# Fitting a minibinder to the UPF0235 protein MGMSRv2__3006

A protein surface that mixes nonpolar side chains, exposed backbone and charged groups makes competing demands on a binder, which must cover the oily parts without stranding polar groups away from water. The site on MGMSRv2__3006, a UPF0235 protein from Alphaproteobacteria, poses this problem to a helical minibinder of 76 residues. Every structure and every verdict on binding here comes from computation, not experiment.

Target sequence: MSQVPYSVTAQGLRVFIRLTPKGSRNKIDGLAAEADGGMVLKASVTAVPEDGKANAALIKMLAKEWRVAKSDFEIVAGATDRRKTVLISGDGAEMAARLDQWMAKRS

Starting binder: QSEEERAVRFIYRLLRRDPRLYRRFRRLYRRDPRARRFFYRLVRRNYRAIVELKRRNPGVFRWFFESQLDEFLEQQ

Folding the sequences together gives this model.
Amino acid sequence: MSQVPYSVTAQGLRVFIRLTPKGSRNKIDGLAAEADGGMVLKASVTAVPEDGKANAALIKMLAKEWRVAKSDFEIVAGATDRRKTVLISGDGAEMAARLDQWMAKRS
Amino acid sequence: QSEEERAVRFIYRLLRRDPRLYRRFRRLYRRDPRARRFFYRLVRRNYRAIVELKRRNPGVFRWFFESQLDEFLEQQ
Repeated sequence: MSQVPYSVTAQGLRVFIRLTPKGSRNKIDGLAAEADGGMVLKASVTAVPEDGKANAALIKMLAKEWRVAKSDFEIVAGATDRRKTVLISGDGAEMAARLDQWMAKRS
Repeated sequence: QSEEERAVRFIYRLLRRDPRLYRRFRRLYRRDPRARRFFYRLVRRNYRAIVELKRRNPGVFRWFFESQLDEFLEQQ
């Protein structure tokens, strides 16, 4: 049972996402508790789900919001699913601390 | 007292120092009988994580709880 939508690894930070394509706008919508007890970030993009377009829009939005180079992002699980795992390469603990501060400012 | 009633009392205790969020939750809870089941399930599945999140990071807890209110409204 996790209170945060991420996991620190040796390769960086794995971030757990629930993505809604074809939404009304590009937005990080909130935190959700999944039925299995895990936490995810909810995100919406206007892009269609086909041909990786929604995935590319997701990465573009996260990179801008968190001021991280797009080249540091990789979808490591769930590329064709709404539930995805995104790896941000680098110092995972540093990125986790940055995300905690960012999340605390969202309400 | 039912388990649903215990869950809502727990939520009111969590929110009592946040009057805006308390009032938003109360309004939603009173207007829609489906809220009882939704918030009971939320508490039952996540009780320990919710307590720890509020203890460790009240700002993230606030955003989390607002997100659950939004999630409930989206399912309507």

At the start, the binder's fifth helix makes most of the contacts. Its Trp63 lies between the target's strands (Gly30, Leu31, Leu41) and C-terminal helix (Trp102, Met103, Arg106), while its Phe64 rests against target Leu31, Ala33 and Met39. Binder Ser67 and Gln68 hydrogen-bond to the backbone of target Leu31. Binder Glu71 forms salt bridges with target Arg18 and Lys42, and binder Glu74 shares that lysine.

Each step makes substitutions in the template, meaning the best binder so far, and is judged against it.

## Step 1: Ala49Tyr + Glu71Asp

Swapping in Ala49Tyr + Glu71Asp is predicted to leave a far weaker binder. In the template, binder Ala49 in the fourth helix touches target Met1, and Glu71 reaches two positive side chains. The variant cannot be placed reliably, so its contacts are unknown. Tyrosine may be too bulky, or aspartate, one methylene shorter than glutamate, may fall short of its partners. The template stays.

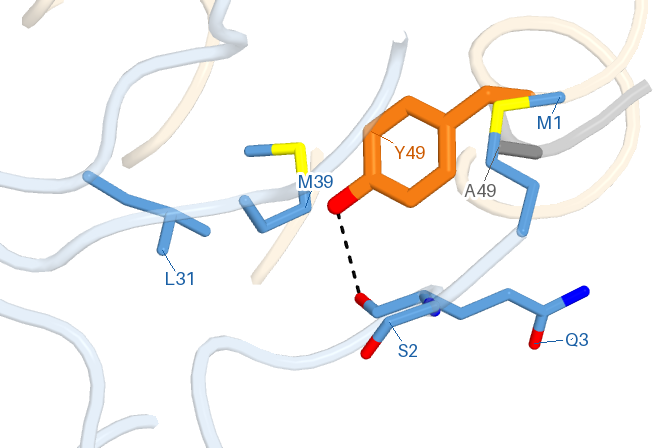
Ala49Tyr near target Met1, Gln3 and Met39, with the old side chain in gray, the new one in orange and target residues in blue. Dashes in these pictures mark polar contacts in a single prediction; some don't hold up in repeat predictions, and the text doesn't count them.

## Step 2: Asn46Met + Tyr47Pro

The binder bearing Asn46Met + Tyr47Pro is predicted to engage the target more tightly than the template does. Binder loop residue Asn46 only grazes target Met1, Ala33 and Gly37, whereas methionine settles against Ala33, a suitably nonpolar partner. Binder Arg45 also gains contact with target Ala35. Position 47 has no lasting contact as either residue, though proline may stiffen the start of the fourth helix. Either substitution could be responsible, and both enter the template.

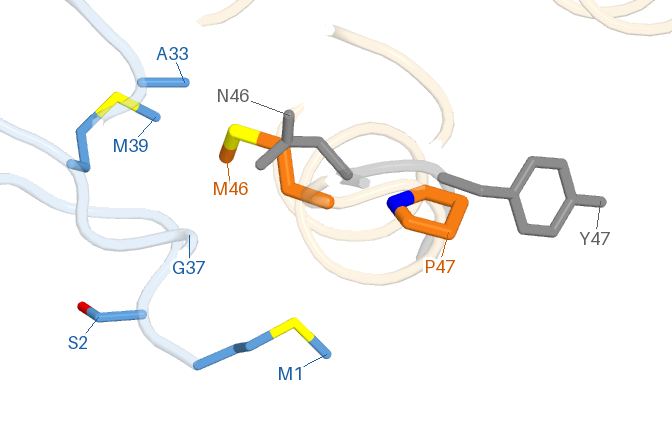
Asn46Met + Tyr47Pro with target Met1, Ala33, Gly37 and Met39.

## Step 3: Met46Leu + Phe64Arg

When it comes to Met46Leu + Phe64Arg, modelled binding gets much worse. No dependable arrangement of the complex emerges. Arginine would bring a charge to the nonpolar patch of target Leu31, Ala33 and Met39, a plausible cause, although branched leucine might also suit Ala33 less well than methionine. Neither is kept.

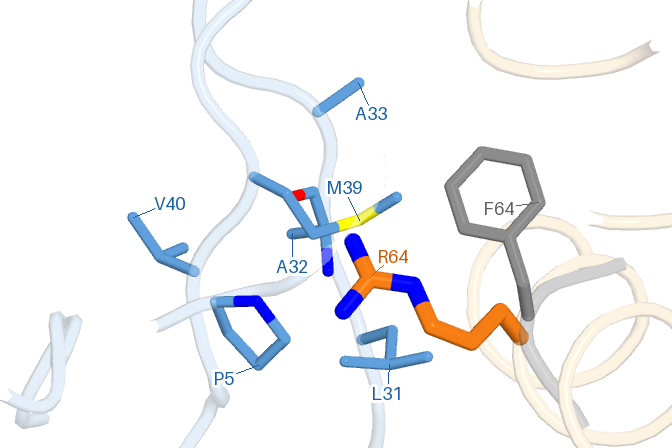
Phe64Arg, laid onto the earlier design's pose, with target Leu31, Ala33 and Met39.

## Step 4: Ala49Gly + Gln75Arg

In the modelled complex, the Ala49Gly + Gln75Arg variant binds about as favorably as the template. Binder position 49 brushes target Gln3 either way. Binder Gln75 has no regular partner, and arginine there sits near the like charge of target Arg18. Meanwhile binder Glu52 gains contact with target Gln3, and binder Glu74 loses its salt bridge. These shifts may be minor or may cancel, and the template is unchanged.

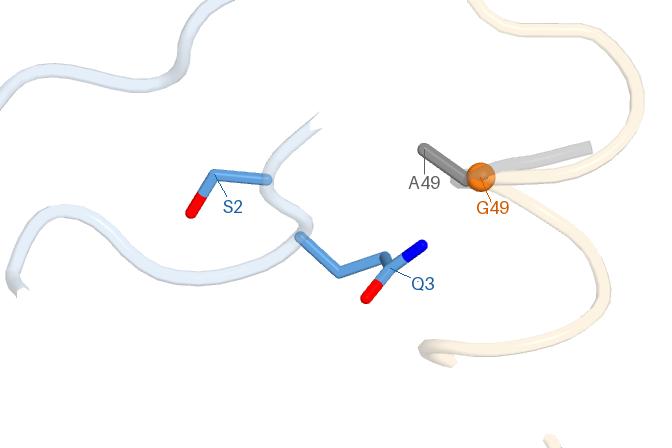
Ala49Gly beside target Ser2 and Gln3.

## Step 5: Leu42Trp + Phe64Met

Introducing Leu42Trp + Phe64Met is expected to weaken the binder greatly. Binder Leu42, in the third helix, only skims target Ala33, and the variant has no trustworthy placement to compare. Tryptophan may crowd that edge, or flexible methionine may cover the nonpolar patch less well than the flat ring of Phe64. Both are discarded.

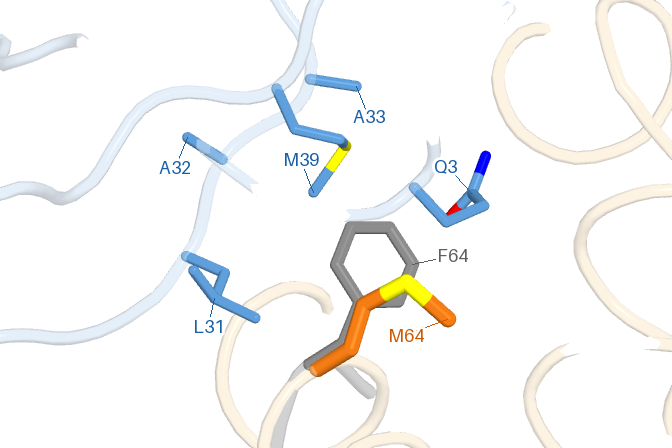
Phe64Met with target Leu31, Ala33 and Met39.

## Step 6: Leu53Val + Arg56Val

The binder bearing Leu53Val + Arg56Val is computed to hold the target far less tightly than the template does. In the fourth helix, position 53 still meets target Gln3, while position 56 loses its faint touch there. Binder Glu74 loses its bridge to target Lys42, but that also happens in step 4 without a net cost. The contacts thus explain little; perhaps two valines, which are poor helix formers, unsettle the helix. The template stands.

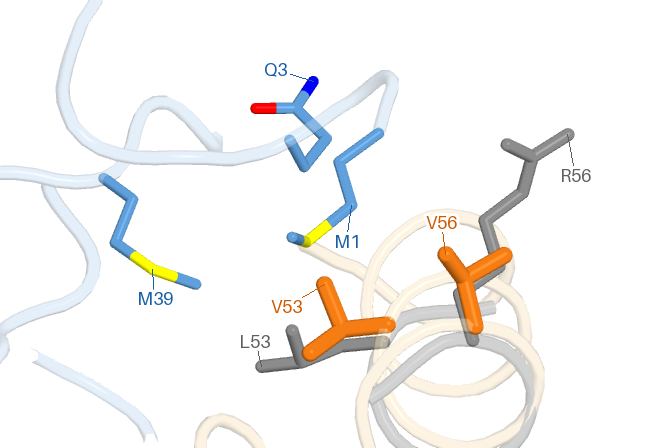
Leu53Val + Arg56Val with target Met1, Gln3 and Met39.

## Step 7: Arg55Leu + Glu66Tyr

With Arg55Leu + Glu66Tyr, predicted binding gets worse. Binder position 55 has no consistent target contact before or after, and position 66 loses only a glancing one with target Ser107. The interface offers no clear explanation, though trading two charged residues for more hydrophobic ones could affect the binder's own fold. Neither is carried forward.

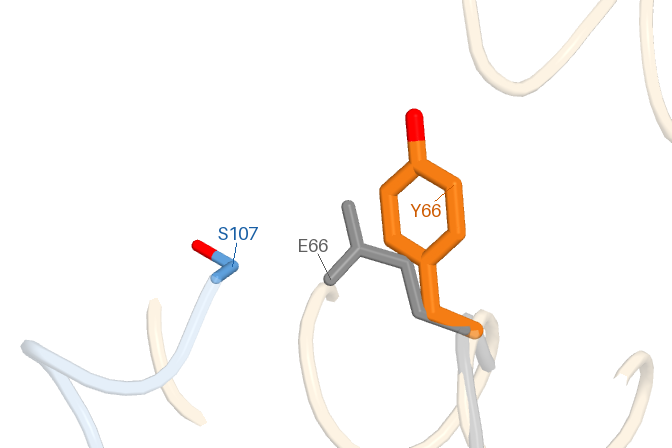
Glu66Tyr with target Ser107.

## Step 8: Asn57Lys

In the computed complex, the Asn57Lys variant binds more favorably than the template. Asparagine in this binder loop scarcely reaches target Asp100 and Ala104. The longer lysine lies against target Val4 and Asp100 and forms a salt bridge with the aspartate. That added reach and complementary charge apparently outweigh a lost contact between binder Val60 and target Ala104. Lys57 joins the template.

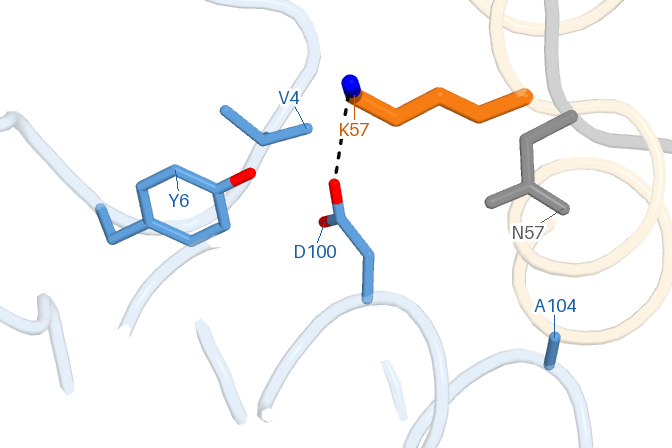
Asn57Lys with target Val4, Tyr6, Asp100 and Ala104.

## Step 9: Asp32Asn + Glu52Gln

Swapping in Asp32Asn + Glu52Gln is predicted to give a stronger binder. Each turns a carboxylate into a neutral amide. Binder loop position 32 remains without a stable contact, while position 52 moves from a light touch to firm contact with target Gln3. An amide is cheaper to withdraw from water than a charge, which may help, but the two effects are not separated. Both enter the template.

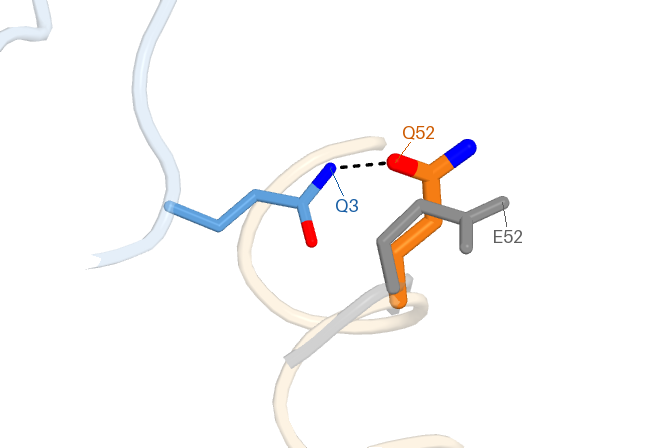
Glu52Gln beside target Gln3.

## Step 10: Val60Ala

The binder bearing Val60Ala is predicted to engage the target much less tightly than the template does. Both side chains, early in the fifth helix, touch target Met103, so no lost partner explains the drop. Alanine lacks two of valine's carbons and probably fills the space beside that methionine less completely. Val60 stays.

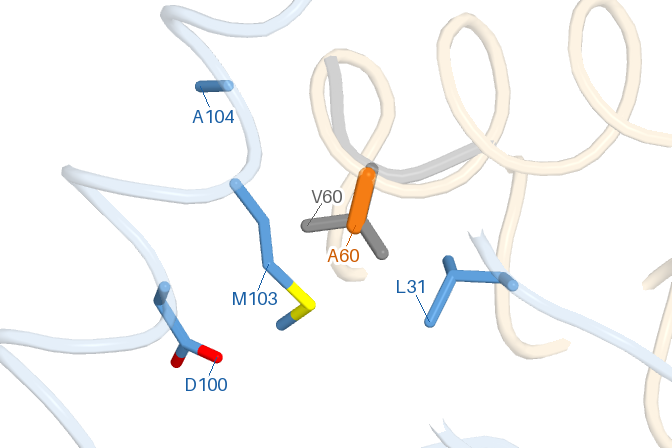
Val60Ala with target Leu31, Asp100, Met103 and Ala104.

## Step 11: Leu53Tyr + Phe64Tyr

When it comes to Leu53Tyr + Phe64Tyr, computed binding gets far worse. The variant finds no convincing position on the target. In the template, binder Leu53 lightly touches target Gln3, Val4 and Met39, and Phe64 also meets Met39. A ring at 53 may crowd this corner, or a hydroxyl at 64 may be buried without a hydrogen-bond partner. The pair is dropped.

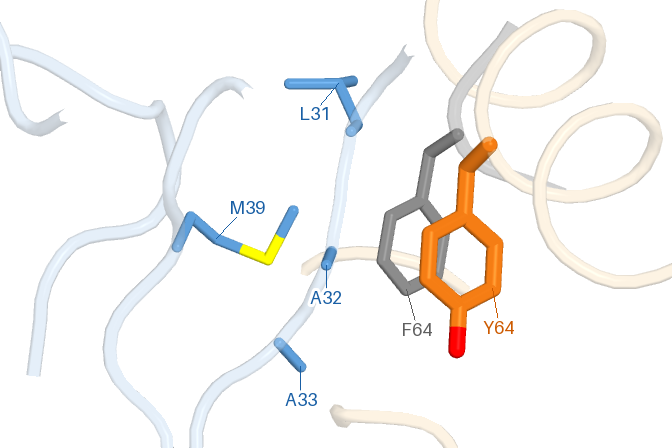
Phe64Tyr with target Leu31, Ala32, Ala33 and Met39.

## Step 12: Glu71Tyr

In the modelled complex, the Glu71Tyr variant binds far less favorably than the template. The salt bridges to target Arg18 and Lys42 give way to a marginal touch on Lys42. Binder Phe64 gains target Ala32, but binder Arg45 and Met46 lose target Ala35 and Ala33, respectively. The negative charge may therefore help position the whole binder. Glu71 is retained.

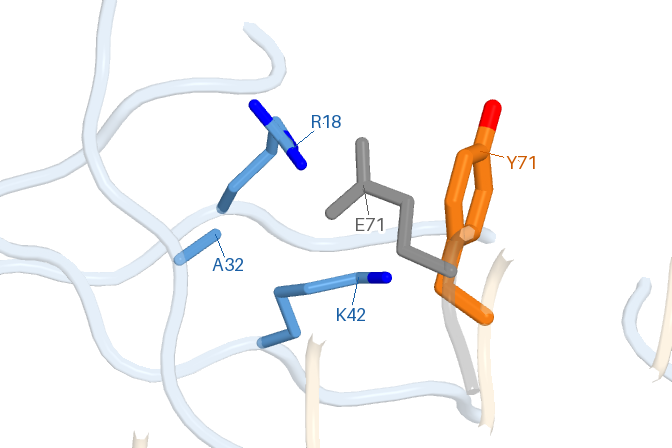
Glu71Tyr with target Arg18, Ala32 and Lys42.

## Step 13: Leu53Gln

Introducing Leu53Gln is expected to leave a weaker binder. Glutamine rests against target Gln3 and hydrogen-bonds to its backbone, but gives up leucine's light contacts with target Val4 and Met39. A new hydrogen bond has to replace bonds to water, so it may be worth less here than leucine's nonpolar bulk. The template keeps Leu53.

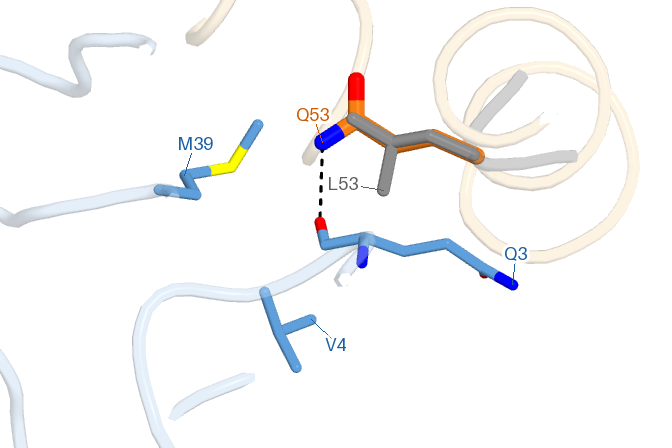
Leu53Gln with target Gln3, Val4 and Met39.

## Step 14: Glu74Gln

The binder bearing Glu74Gln is computed to engage the target about as tightly as the template does. In this template, binder Glu74 only brushes target Lys42, and glutamine has no persistent contact. This charge near the helix end seems dispensable, but the substitution is not adopted.

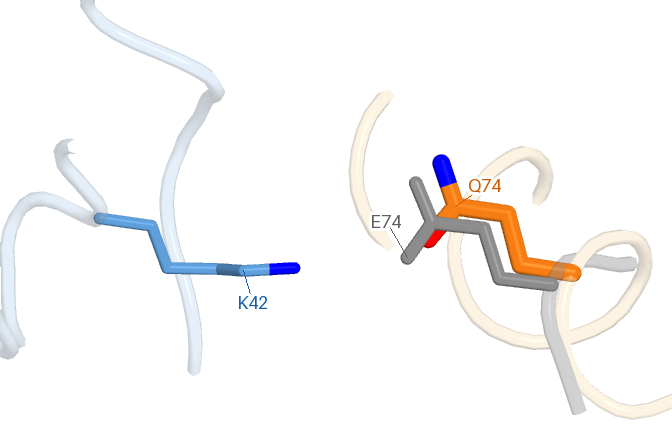
Glu74Gln with target Lys42.

## Step 15: Arg62Asn

With Arg62Asn, predicted binding stays roughly where it was. The shorter side chain loosens the fifth helix's contact with target Ser107, suggesting that this edge contributes little. Binder Glu71 also loses its bridge to target Arg18, so its remaining bridge to Lys42 may suffice. The template is unchanged.

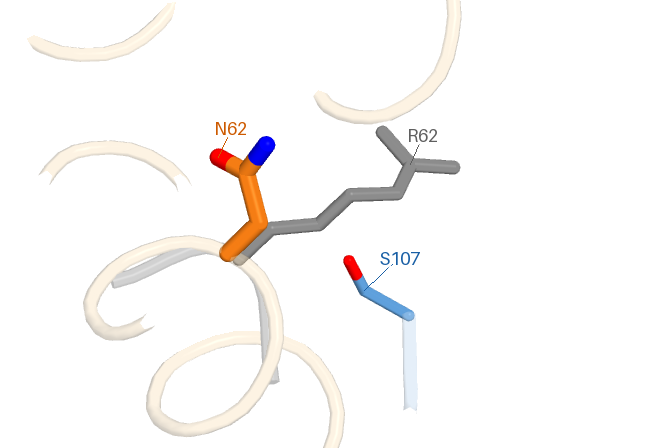
Arg62Asn with target Ser107.

## Step 16: Leu42Val

In the computed complex, the Leu42Val variant binds less favorably than the template. Valine loses leucine's slight touch on target Ala33, while binder Arg45 gains contact with target Glu34. These small shifts do not clearly explain the decline; leucine may simply support the third helix better. Leu42 stays.

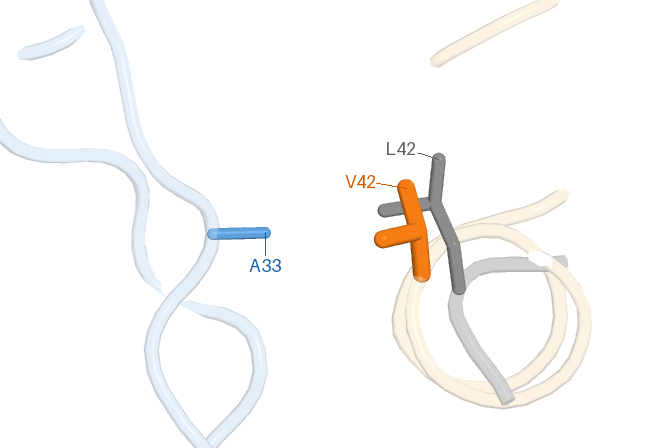
Leu42Val with target Ala33.

## What this target wants from a binder

The best design is the template from step 9, carrying Asp32Asn + Asn46Met + Tyr47Pro + Glu52Gln + Asn57Lys. It is predicted to bind far better than the starting binder, and its interface is modelled with confidence.

Final binder: QSEEERAVRFIYRLLRRDPRLYRRFRRLYRRNPRARRFFYRLVRRMPRAIVQLKRRKPGVFRWFFESQLDEFLEQQ

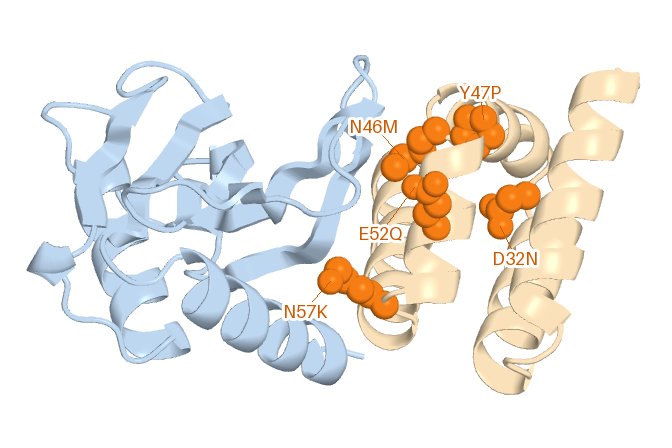
The final complex, with the target in pale blue, the binder in pale orange and side chains that differ from the start as orange spheres.

The predictions favor a nonpolar core on the binder's fifth helix, with valine at 60 against target Met103 and phenylalanine at 64 over target Leu31, Ala33 and Met39. Every replacement of Phe64 fares badly, though always alongside another substitution. Binder Trp63, Ser67 and Gln68 keep their contacts in the final design but are never varied, so their value is inferred from structure alone.

Around that core, the predictions favor complementary charges with enough reach: glutamate at 71 for target Lys42 and Arg18, and lysine at 57 for target Asp100. Methionine at 46 by target Ala33 and glutamine at 52 by target Gln3 each belong to a favorable pair. Binder positions 62 and 74 tolerate neutral amides.

The models argue against shrinking binder Val60, trading Glu71 for an aromatic residue, or replacing the leucines at 42 and 53, which appear to matter even though their contacts with the target are light.